Scientist: The target is a TetR family transcriptional regulator from Actinomycetes: MVDDAQDPDTPQARGGAAATIPTTPPGAGRRPLDRRRVLGAAVSFIDEHGIEALTMRRLGNHLGVEGMALYRHVSSREGLLDGVVETVVDELYGDPDVFLEPRHGWQDYLQRLAHGVRRLALAHPAVFPLVATRPPAAPWVRPPLRSLRWLESFLDALTGSGFSDGAAVAAYRAYTGFLLGHLLLEVSARGVPISSHDEEADAASPPAGALDGYPHVRRLEPLLSEDESAAEFEEALEELLERLERILRESRRG

The starting design is a 94-residue minibinder: MDLLEFLDDAIDSSSEEQRKVLEAFKALYKRIKENKDSLEDIVEEFEQYPDMSDKTGYLYYRFYYWLQAFQNSKNKEKVRDFLMKRIQKWLDRR

Computed backbone of the complex, before any changes:
Amino acid sequence: MVDDAQDPDTPQARGGAAATIPTTPPGAGRRPLDRRRVLGAAVSFIDEHGIEALTMRRLGNHLGVEGMALYRHVSSREGLLDGVVETVVDELYGDPDVFLEPRHGWQDYLQRLAHGVRRLALAHPAVFPLVATRPPAAPWVRPPLRSLRWLESFLDALTGSGFSDGAAVAAYRAYTGFLLGHLLLEVSARGVPISSHDEEADAASPPAGALDGYPHVRRLEPLLSEDESAAEFEEALEELLERLERILRESRRG
Amino acid sequence: MDLLEFLDDAIDSSSEEQRKVLEAFKALYKRIKENKDSLEDIVEEFEQYPDMSDKTGYLYYRFYYWLQAFQNSKNKEKVRDFLMKRIQKWLDRR
């Protein structure tokens, strides 16, 4: 079977590149500058160079405009980052494997959504921590979520499948906590160094004696160093779906 | 023991109903290994069997993602054992 996951050209592992910031020619013969183009360029910039390299001047340079021109489309650097988060989260609407409604039941809906979010996190590993950690526009939602459209879709899918209101909220919290927590840790292990400091410090092996006070860490270090994130995601997702099924059965009795 | 050998043994010792599902899993595994089908193709095939329950379709889709994790893991023995355990639990509870 071909592993193209309903998006045959989507890269599965997208790392940031450290090299040169691409320059964009002046805007003659290009689409007019608008908010969507600014945000798309910002996402691409962060993907290639990391969040710390992003300044309004550098983004303007990338777009072939002065940085001041960007403020007509975003209110501040913080507003730009909020828009970047929205843009990345909204890519799920274009994912052919993710449904807005449960076509084959609520477990299939949640599994497809989880894999869609994981593909998103791996495609934008430098942006994804912003998704997980930035203060939301709606801080009264727990845990905070950037897209009311996806929250509405989620609650509709679960309540339409027989979850009580309380059970659907509990499921949202458990599911989102797992998903954001697992993926945050996975992409942070793949974080993009902006500098070449890895050449100065060889962290492949700890210095002699560094683990002397930590005998369990020393013994288990080879296992702790293994990257089994994909398999661990699947195992944890399966266990979570089993938990949600118990919650559903209990809500139908109550 | 590799996953194909486990699936063949399970098929040989299973009921007719379990065998049909295990044969589908085996076929899915081969399609993934041969890089012949997209997930979209699998979904379209599933939608052509309207009498498949949500539970059966759910397991077919889950096995697709489990097999992808297996193919990408550096610790293939651990993932293989996980998959065999999950298939065995499904056989015992069906």
């Amino acid at each position: 079977m071909v592993d193209d996951a309903q998006d045959p050209d989507t890269p599965q592992a997208r790392g940031g590149a450290a090299a040169t910031i691409p320059t964009t020619p002046p805007g003659a013969g290009r689409r007019p500058l608008d908010r969507r183009r600014v945000l798309g360029a910002a996402v691409s910039f962060i993907d290639e160079h990391g969040i710390e390299a992003l300044t309004m001047r550098r983004l303007g340079n990338h777009l072939g405009v002065e940085g001041m021109a960007l403020y007509r489309h975003v209110s501040s650097r913080e507003g730009l980052l909020d828009g970047v988060v929205e843009t990345v989260v909204d890519e799920l609407y274009g994912d052919p494997d993710v449904f807005l409604e449960p076509r084959h039941g609520w477990q299939d809906y949640l599994q497809r959504l989880a894999h869609g979010v994981r593909r998103l996190a791996l495609a934008h590993p430098a942006v994804f921590p912003l998704v997980a950690t930035r203060p939301p526009a709606a801080p009264w939602v727990r845990p905070p979520l950037r897209s009311l459209r996806w929250l509405e879709s989620f609650l509709d899918a679960l309540t339409g499948s027989g979850f009580s209101d309380g059970a659907a909220v509990a499921a949202y919290r458990a599911y989102t906590g797992f998903l954001l927590g697992h993926l945050l840790l996975e992409v942070s292990a793949r974080g993009v160094p902006i500098s070449s400091h890895d050449e100065e410090a060889d962290a492949a092996s700890p210095p002699a004696g560094a683990l002397d006070g930590y005998p369990h860490v020393r013994r288990l270090e080879p296992l702790l160093s293994e990257d089994e994130s994909a398999a661990e995601f699947e195992e944890a997702l399966e266990e979570l779906l089993e938990r949600l099924e118990r919650i559903l059965r209990e809500s139908r009795r109550g | 023991m590799d996953l194909l050998e486990f699936l063949d043994d399970a098929i040989d010792s299973s009921s007719e109903e379990q065998r049909k599902v295990l044969e589908a899993f085996k076929a899915l595994y081969k399609r993934i290994k041969e890089n012949k089908d997209s997930l979209e193709d699998i979904v379209e095939e599933f939608e052509q069997y309207p009498d498949m329950s949500d539970k059966t379709g759910y397991l077919y889709y889950r096995f697709y993602y489990w097999l992808q994790a297996f193919q990408n893991s550096k610790n293939k023995e651990k993932v293989r054992d996980f998959l065999m355990k999950r298939i065995q639990k499904w056989l015992d509870r069906r």

What is the site like?

Colleague: It is mostly helical and rich in glutamate, involving target residues around 104–118 and 226–245. Here, residues numbered up to 94 are the binder's, and higher numbers are the target's. All structures and outcomes are computed predictions, not measurements.

Scientist: The first trial makes D54N and G57Y. Is that predicted to strengthen or weaken binding?

Colleague: To strengthen it greatly, and the pair becomes the running best. The start has no reliable docking position. Now, on binder helix 4, N54 rests against target H104 and G105, while Y57 packs on H104 and D108 and hydrogen-bonds to R112. Adding a ring and removing a negative charge near an acidic surface could both help.

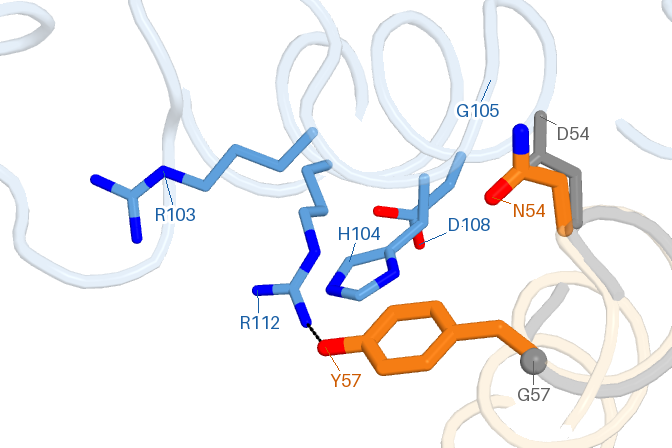
D54N and G57Y near target H104, G105, D108 and R112, with old side chains gray, new ones orange and target residues blue. Each close-up shows one of several predicted models, with close polar atoms joined by dashes; some don't hold up in repeat predictions, and the text doesn't count them.

Scientist: Is Y57F with K74E predicted to bind worse than the running best?

Colleague: No, it is about equivalent, so neither is kept. F57 still touches H104 but loses D108 and the R112 bond. In a binder loop, position 74 loses its backbone hydrogen bond to E228. Both bonds appear dispensable.

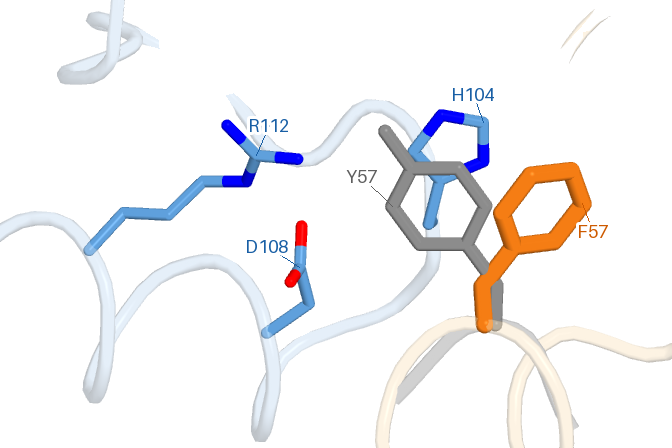
Y57F beside target H104, D108 and R112.

Scientist: Which way does predicted affinity move with Y61F and F70L?

Colleague: Upward, and both are carried forward. Y61 packs on R112, whereas F61 only grazes D108, Q111 and R112. Position 70 has no lasting target contact either way. Elsewhere, W66 and V79 gain packing on A231, and K78 forms a salt bridge with E226. The binder may settle differently, but neither mutation can be credited alone.

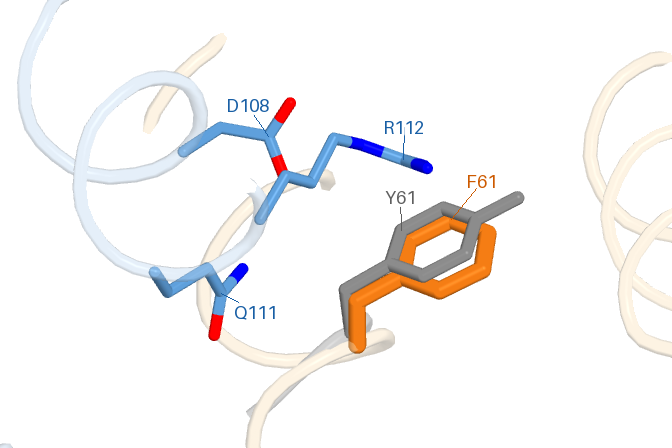
Y61F beside target D108, Q111 and R112.

Scientist: How would you categorise R62M with F82Y: affinity-enhancing, reducing or neutral?

Colleague: Affinity-reducing, as modelled. R62 packs on Q111, hydrogen-bonds to the E234 backbone and forms salt bridges with E234 and E238. Uncharged methionine merely lies against E238. On helix 5, Y82 loses most of phenylalanine's contact with E235, and W90 leaves E238. Lost charge pairing is a plausible cause.

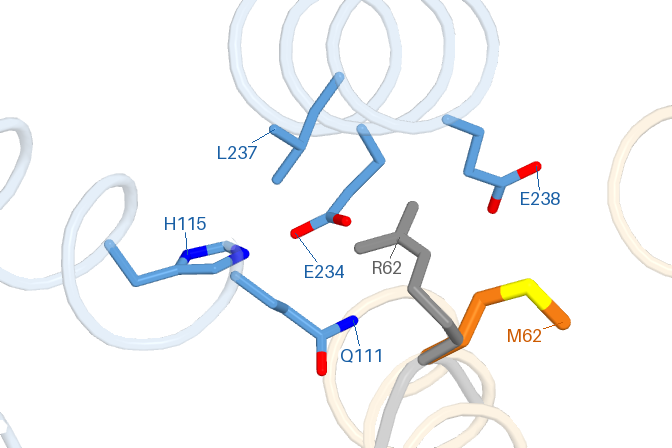
R62M beside target Q111, E234 and E238.

Scientist: Should Y65F with K89L strengthen or weaken binding?

Colleague: Neither; predicted binding stays about the same, and so does the running best. F65 packs on Q111 and H115 as tyrosine does, suggesting the hydroxyl is optional. L89 gives up lysine's salt bridge to E242 at no evident cost.

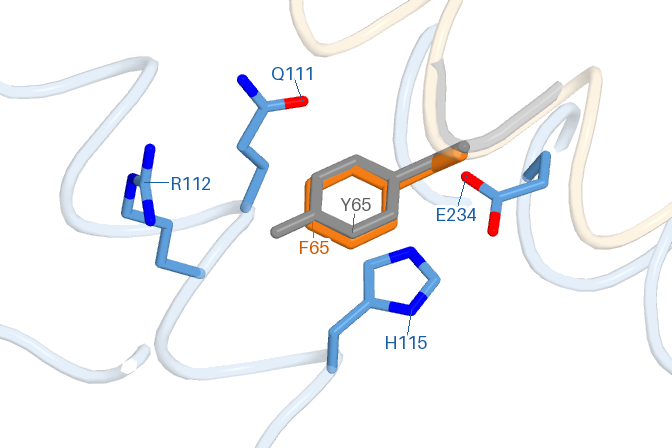
Y65F beside target Q111 and H115.

Scientist: Is the L39F and A69I variant a worse binder?

Colleague: No, it is predicted to be comparable, and is not adopted. F39, on helix 3, adds R112 to leucine's contact with D97. I69 reaches beyond A230 to A231 and E234. However, R62 loses its bonds to E234, which may offset the added packing.

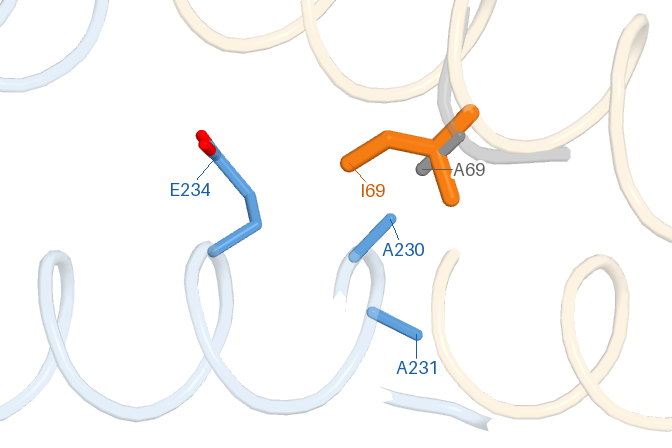
A69I beside target A230, A231 and E234.

Scientist: Where does affinity go with N54Q and Y57Q?

Colleague: Downward, by prediction. Q54 keeps H104 but loses G105. Q57 still touches H104 and even hydrogen-bonds to it. Since phenylalanine is tolerated at 57, a flat ring may suit that histidine better than a flexible amide, though the change at 54 could also be responsible.

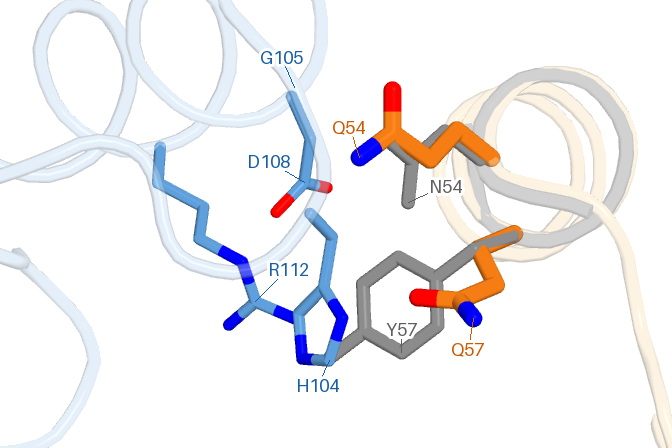
N54Q and Y57Q beside target H104, G105, D108 and R112.

Scientist: What category do Y65Q and K89Y fall into?

Colleague: Strongly affinity-reducing in the prediction. Q65 retains H115 but loses Q111, and Y89 trades the E242 salt bridge for a glancing contact. The hydrogen bonds from Y58 to Q111 and W66 to E238 also go. Leucine at 89 is tolerated without that bridge, so I suspect the missing ring at 65, although tyrosine at 89 may contribute.

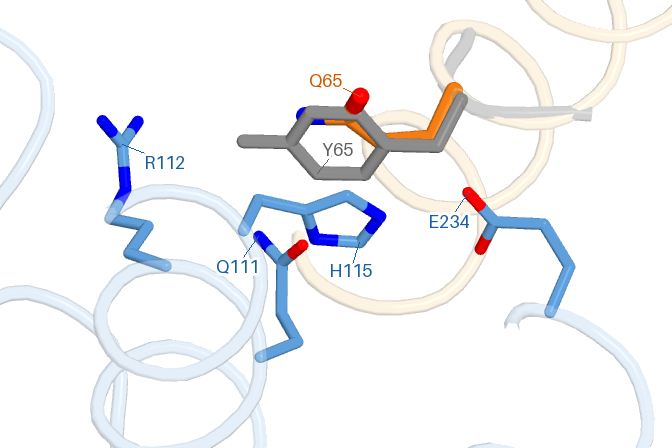
Y65Q beside target Q111 and H115.

Scientist: Do Y58N and R93S strengthen or weaken predicted binding?

Colleague: They weaken it greatly. Y58 spans Q107, Q111 and L241, touching both stretches of the site, and makes a backbone hydrogen bond with Q111. The shorter asparagine reaches only Q107, hydrogen-bonding to it. Near the binder's end, S93 loses arginine's salt bridge to E242, and R62's bonds to E234 disappear too. Either mutation could be costly.

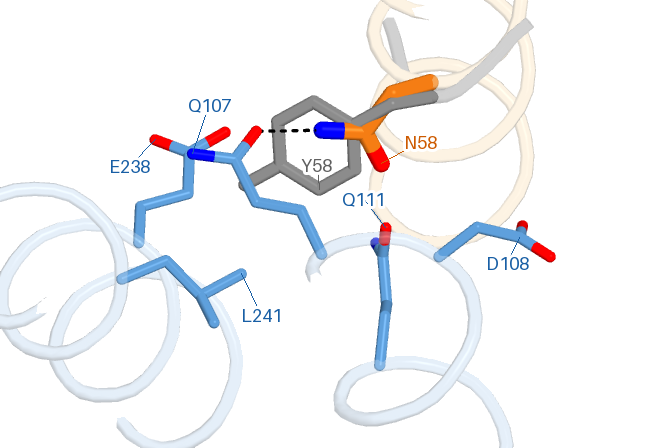
Y58N beside target Q107, Q111 and L241.

Scientist: Is A69T alone worse than the running best?

Colleague: No, predicted binding is equivalent, and alanine stays. Threonine adds A231 to the A230 contact, while S73 and N75 lose hydrogen bonds to E228. As with isoleucine, extra bulk seems to fit without bringing a net benefit.

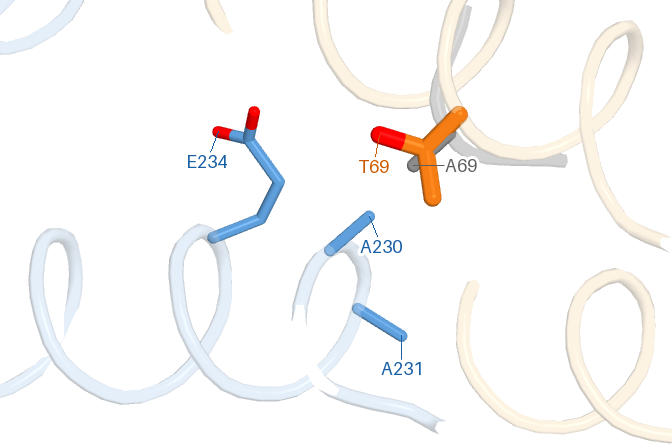
A69T beside target A230, A231 and E234.

Scientist: In which direction do N54T and Y58H take affinity?

Colleague: Sharply downward, as computed. T54 only brushes H104 and G105, where asparagine packs against both. H58 keeps Q107 but loses Q111 and L241, and R62 again loses its bonds to E234. Both smaller replacements at 58 give up the same contacts, suggesting tyrosine's reach matters, though neither is tested alone.

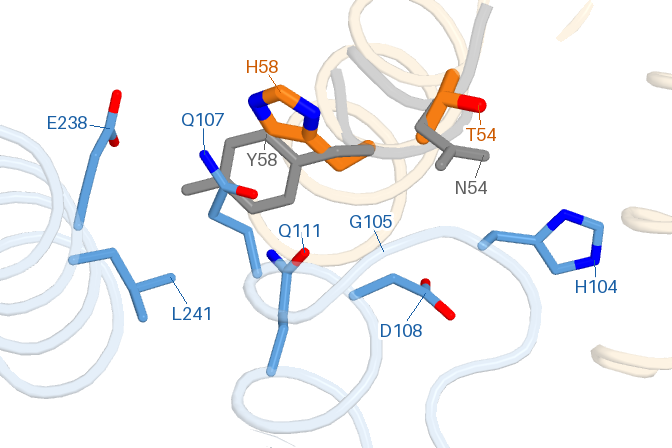
N54T and Y58H beside target H104, G105, Q107, Q111 and L241.

Scientist: How would you classify R62Q with Y65H?

Colleague: As predicted to reduce affinity. Q62, like methionine, touches E238 but cannot form arginine's salt bridges, and W90 again leaves E238. H65 keeps Q111 and H115 and adds E234. That makes the lost charge at 62 the likelier cause, without clearing histidine.

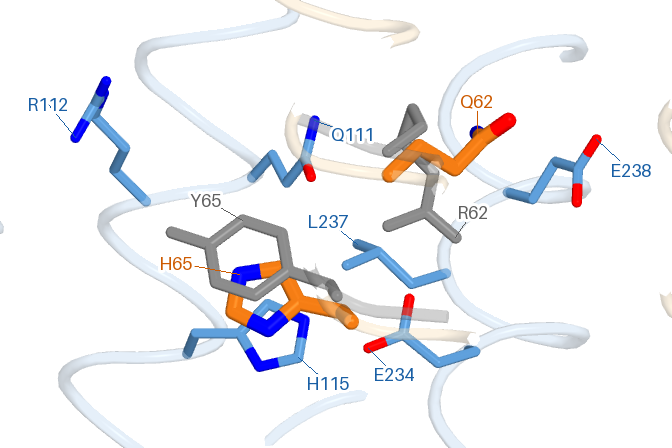
R62Q and Y65H beside target Q111, H115, E234 and E238.

Scientist: Is N72E expected to strengthen or weaken binding?

Colleague: To strengthen it, and it joins the running best. N72, on helix 4, has no persistent target contact. Glutamate forms a salt bridge with R118 and packs on A230. Although the site is largely acidic, this position faces a positive charge, which probably explains the gain.

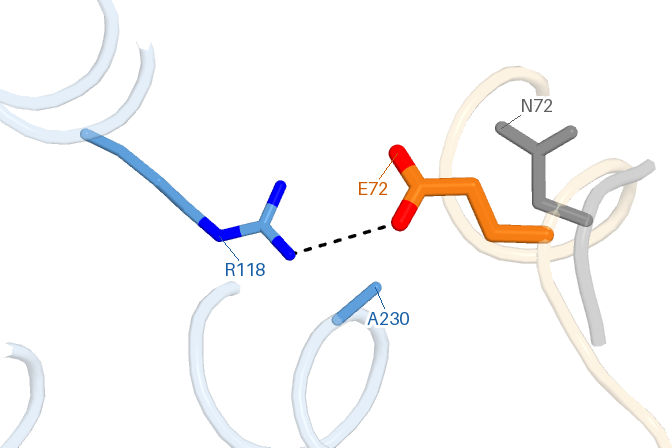
N72E beside target R118 and A230.

Scientist: Is F61T with N75D predicted to be worse than the running best?

Colleague: Yes, it is worse. T61 hydrogen-bonds to D108 and Q111, which phenylalanine only skims, but Y58 loses its backbone bond with Q111. D75 keeps the loop's backbone bond to E228 while placing a negative charge near it. Repulsion is possible, but the contacts leave the cause unclear.

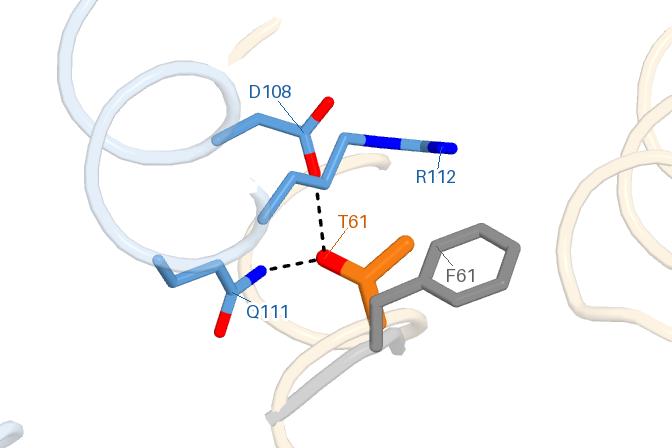
F61T beside target D108, Q111 and R112.

Scientist: Which design is best overall?

Colleague: The one carrying D54N, G57Y, Y61F, F70L and N72E: MDLLEFLDDAIDSSSEEQRKVLEAFKALYKRIKENKDSLEDIVEEFEQYPDMSNKTYYLYFRFYYWLQALQESKNKEKVRDFLMKRIQKWLDRR

It has a confidently modelled interface and is predicted to bind far better than the start.

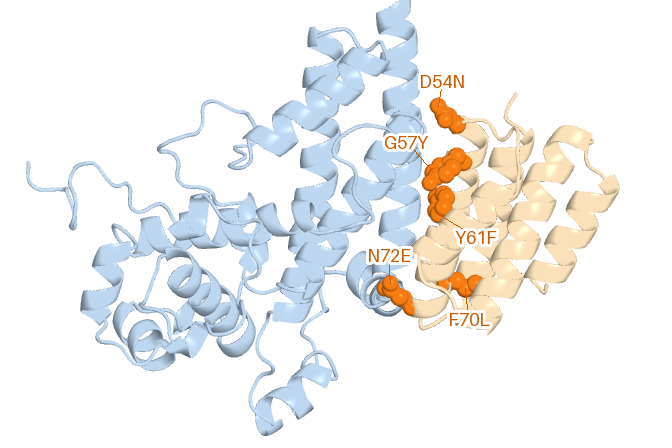
The final complex, with the target pale blue, the binder pale orange and side chains that differ from the start as orange spheres.

Scientist: So what does this target want from a binder?

Colleague: The predictions favor aromatic rings along helix 4: tyrosine or phenylalanine at 57 against target H104 and at 65 against Q111 and H115, and tyrosine at 58 reaching L241. They also favor N54, the F61 and L70 pair, and matched charges, with R62 facing E234 and E238 and E72 facing R118. W66, F82, R86, W90 and R93 cover the target's glutamate-rich helix, though their individual contributions are untested.

The changes to avoid, judging from paired mutations, are removing the charge at 62, shrinking Y58, and swapping the rings at 57, 61 or 65 for polar side chains, even ones that add hydrogen bonds. Extra bulk at 69 brings no predicted gain.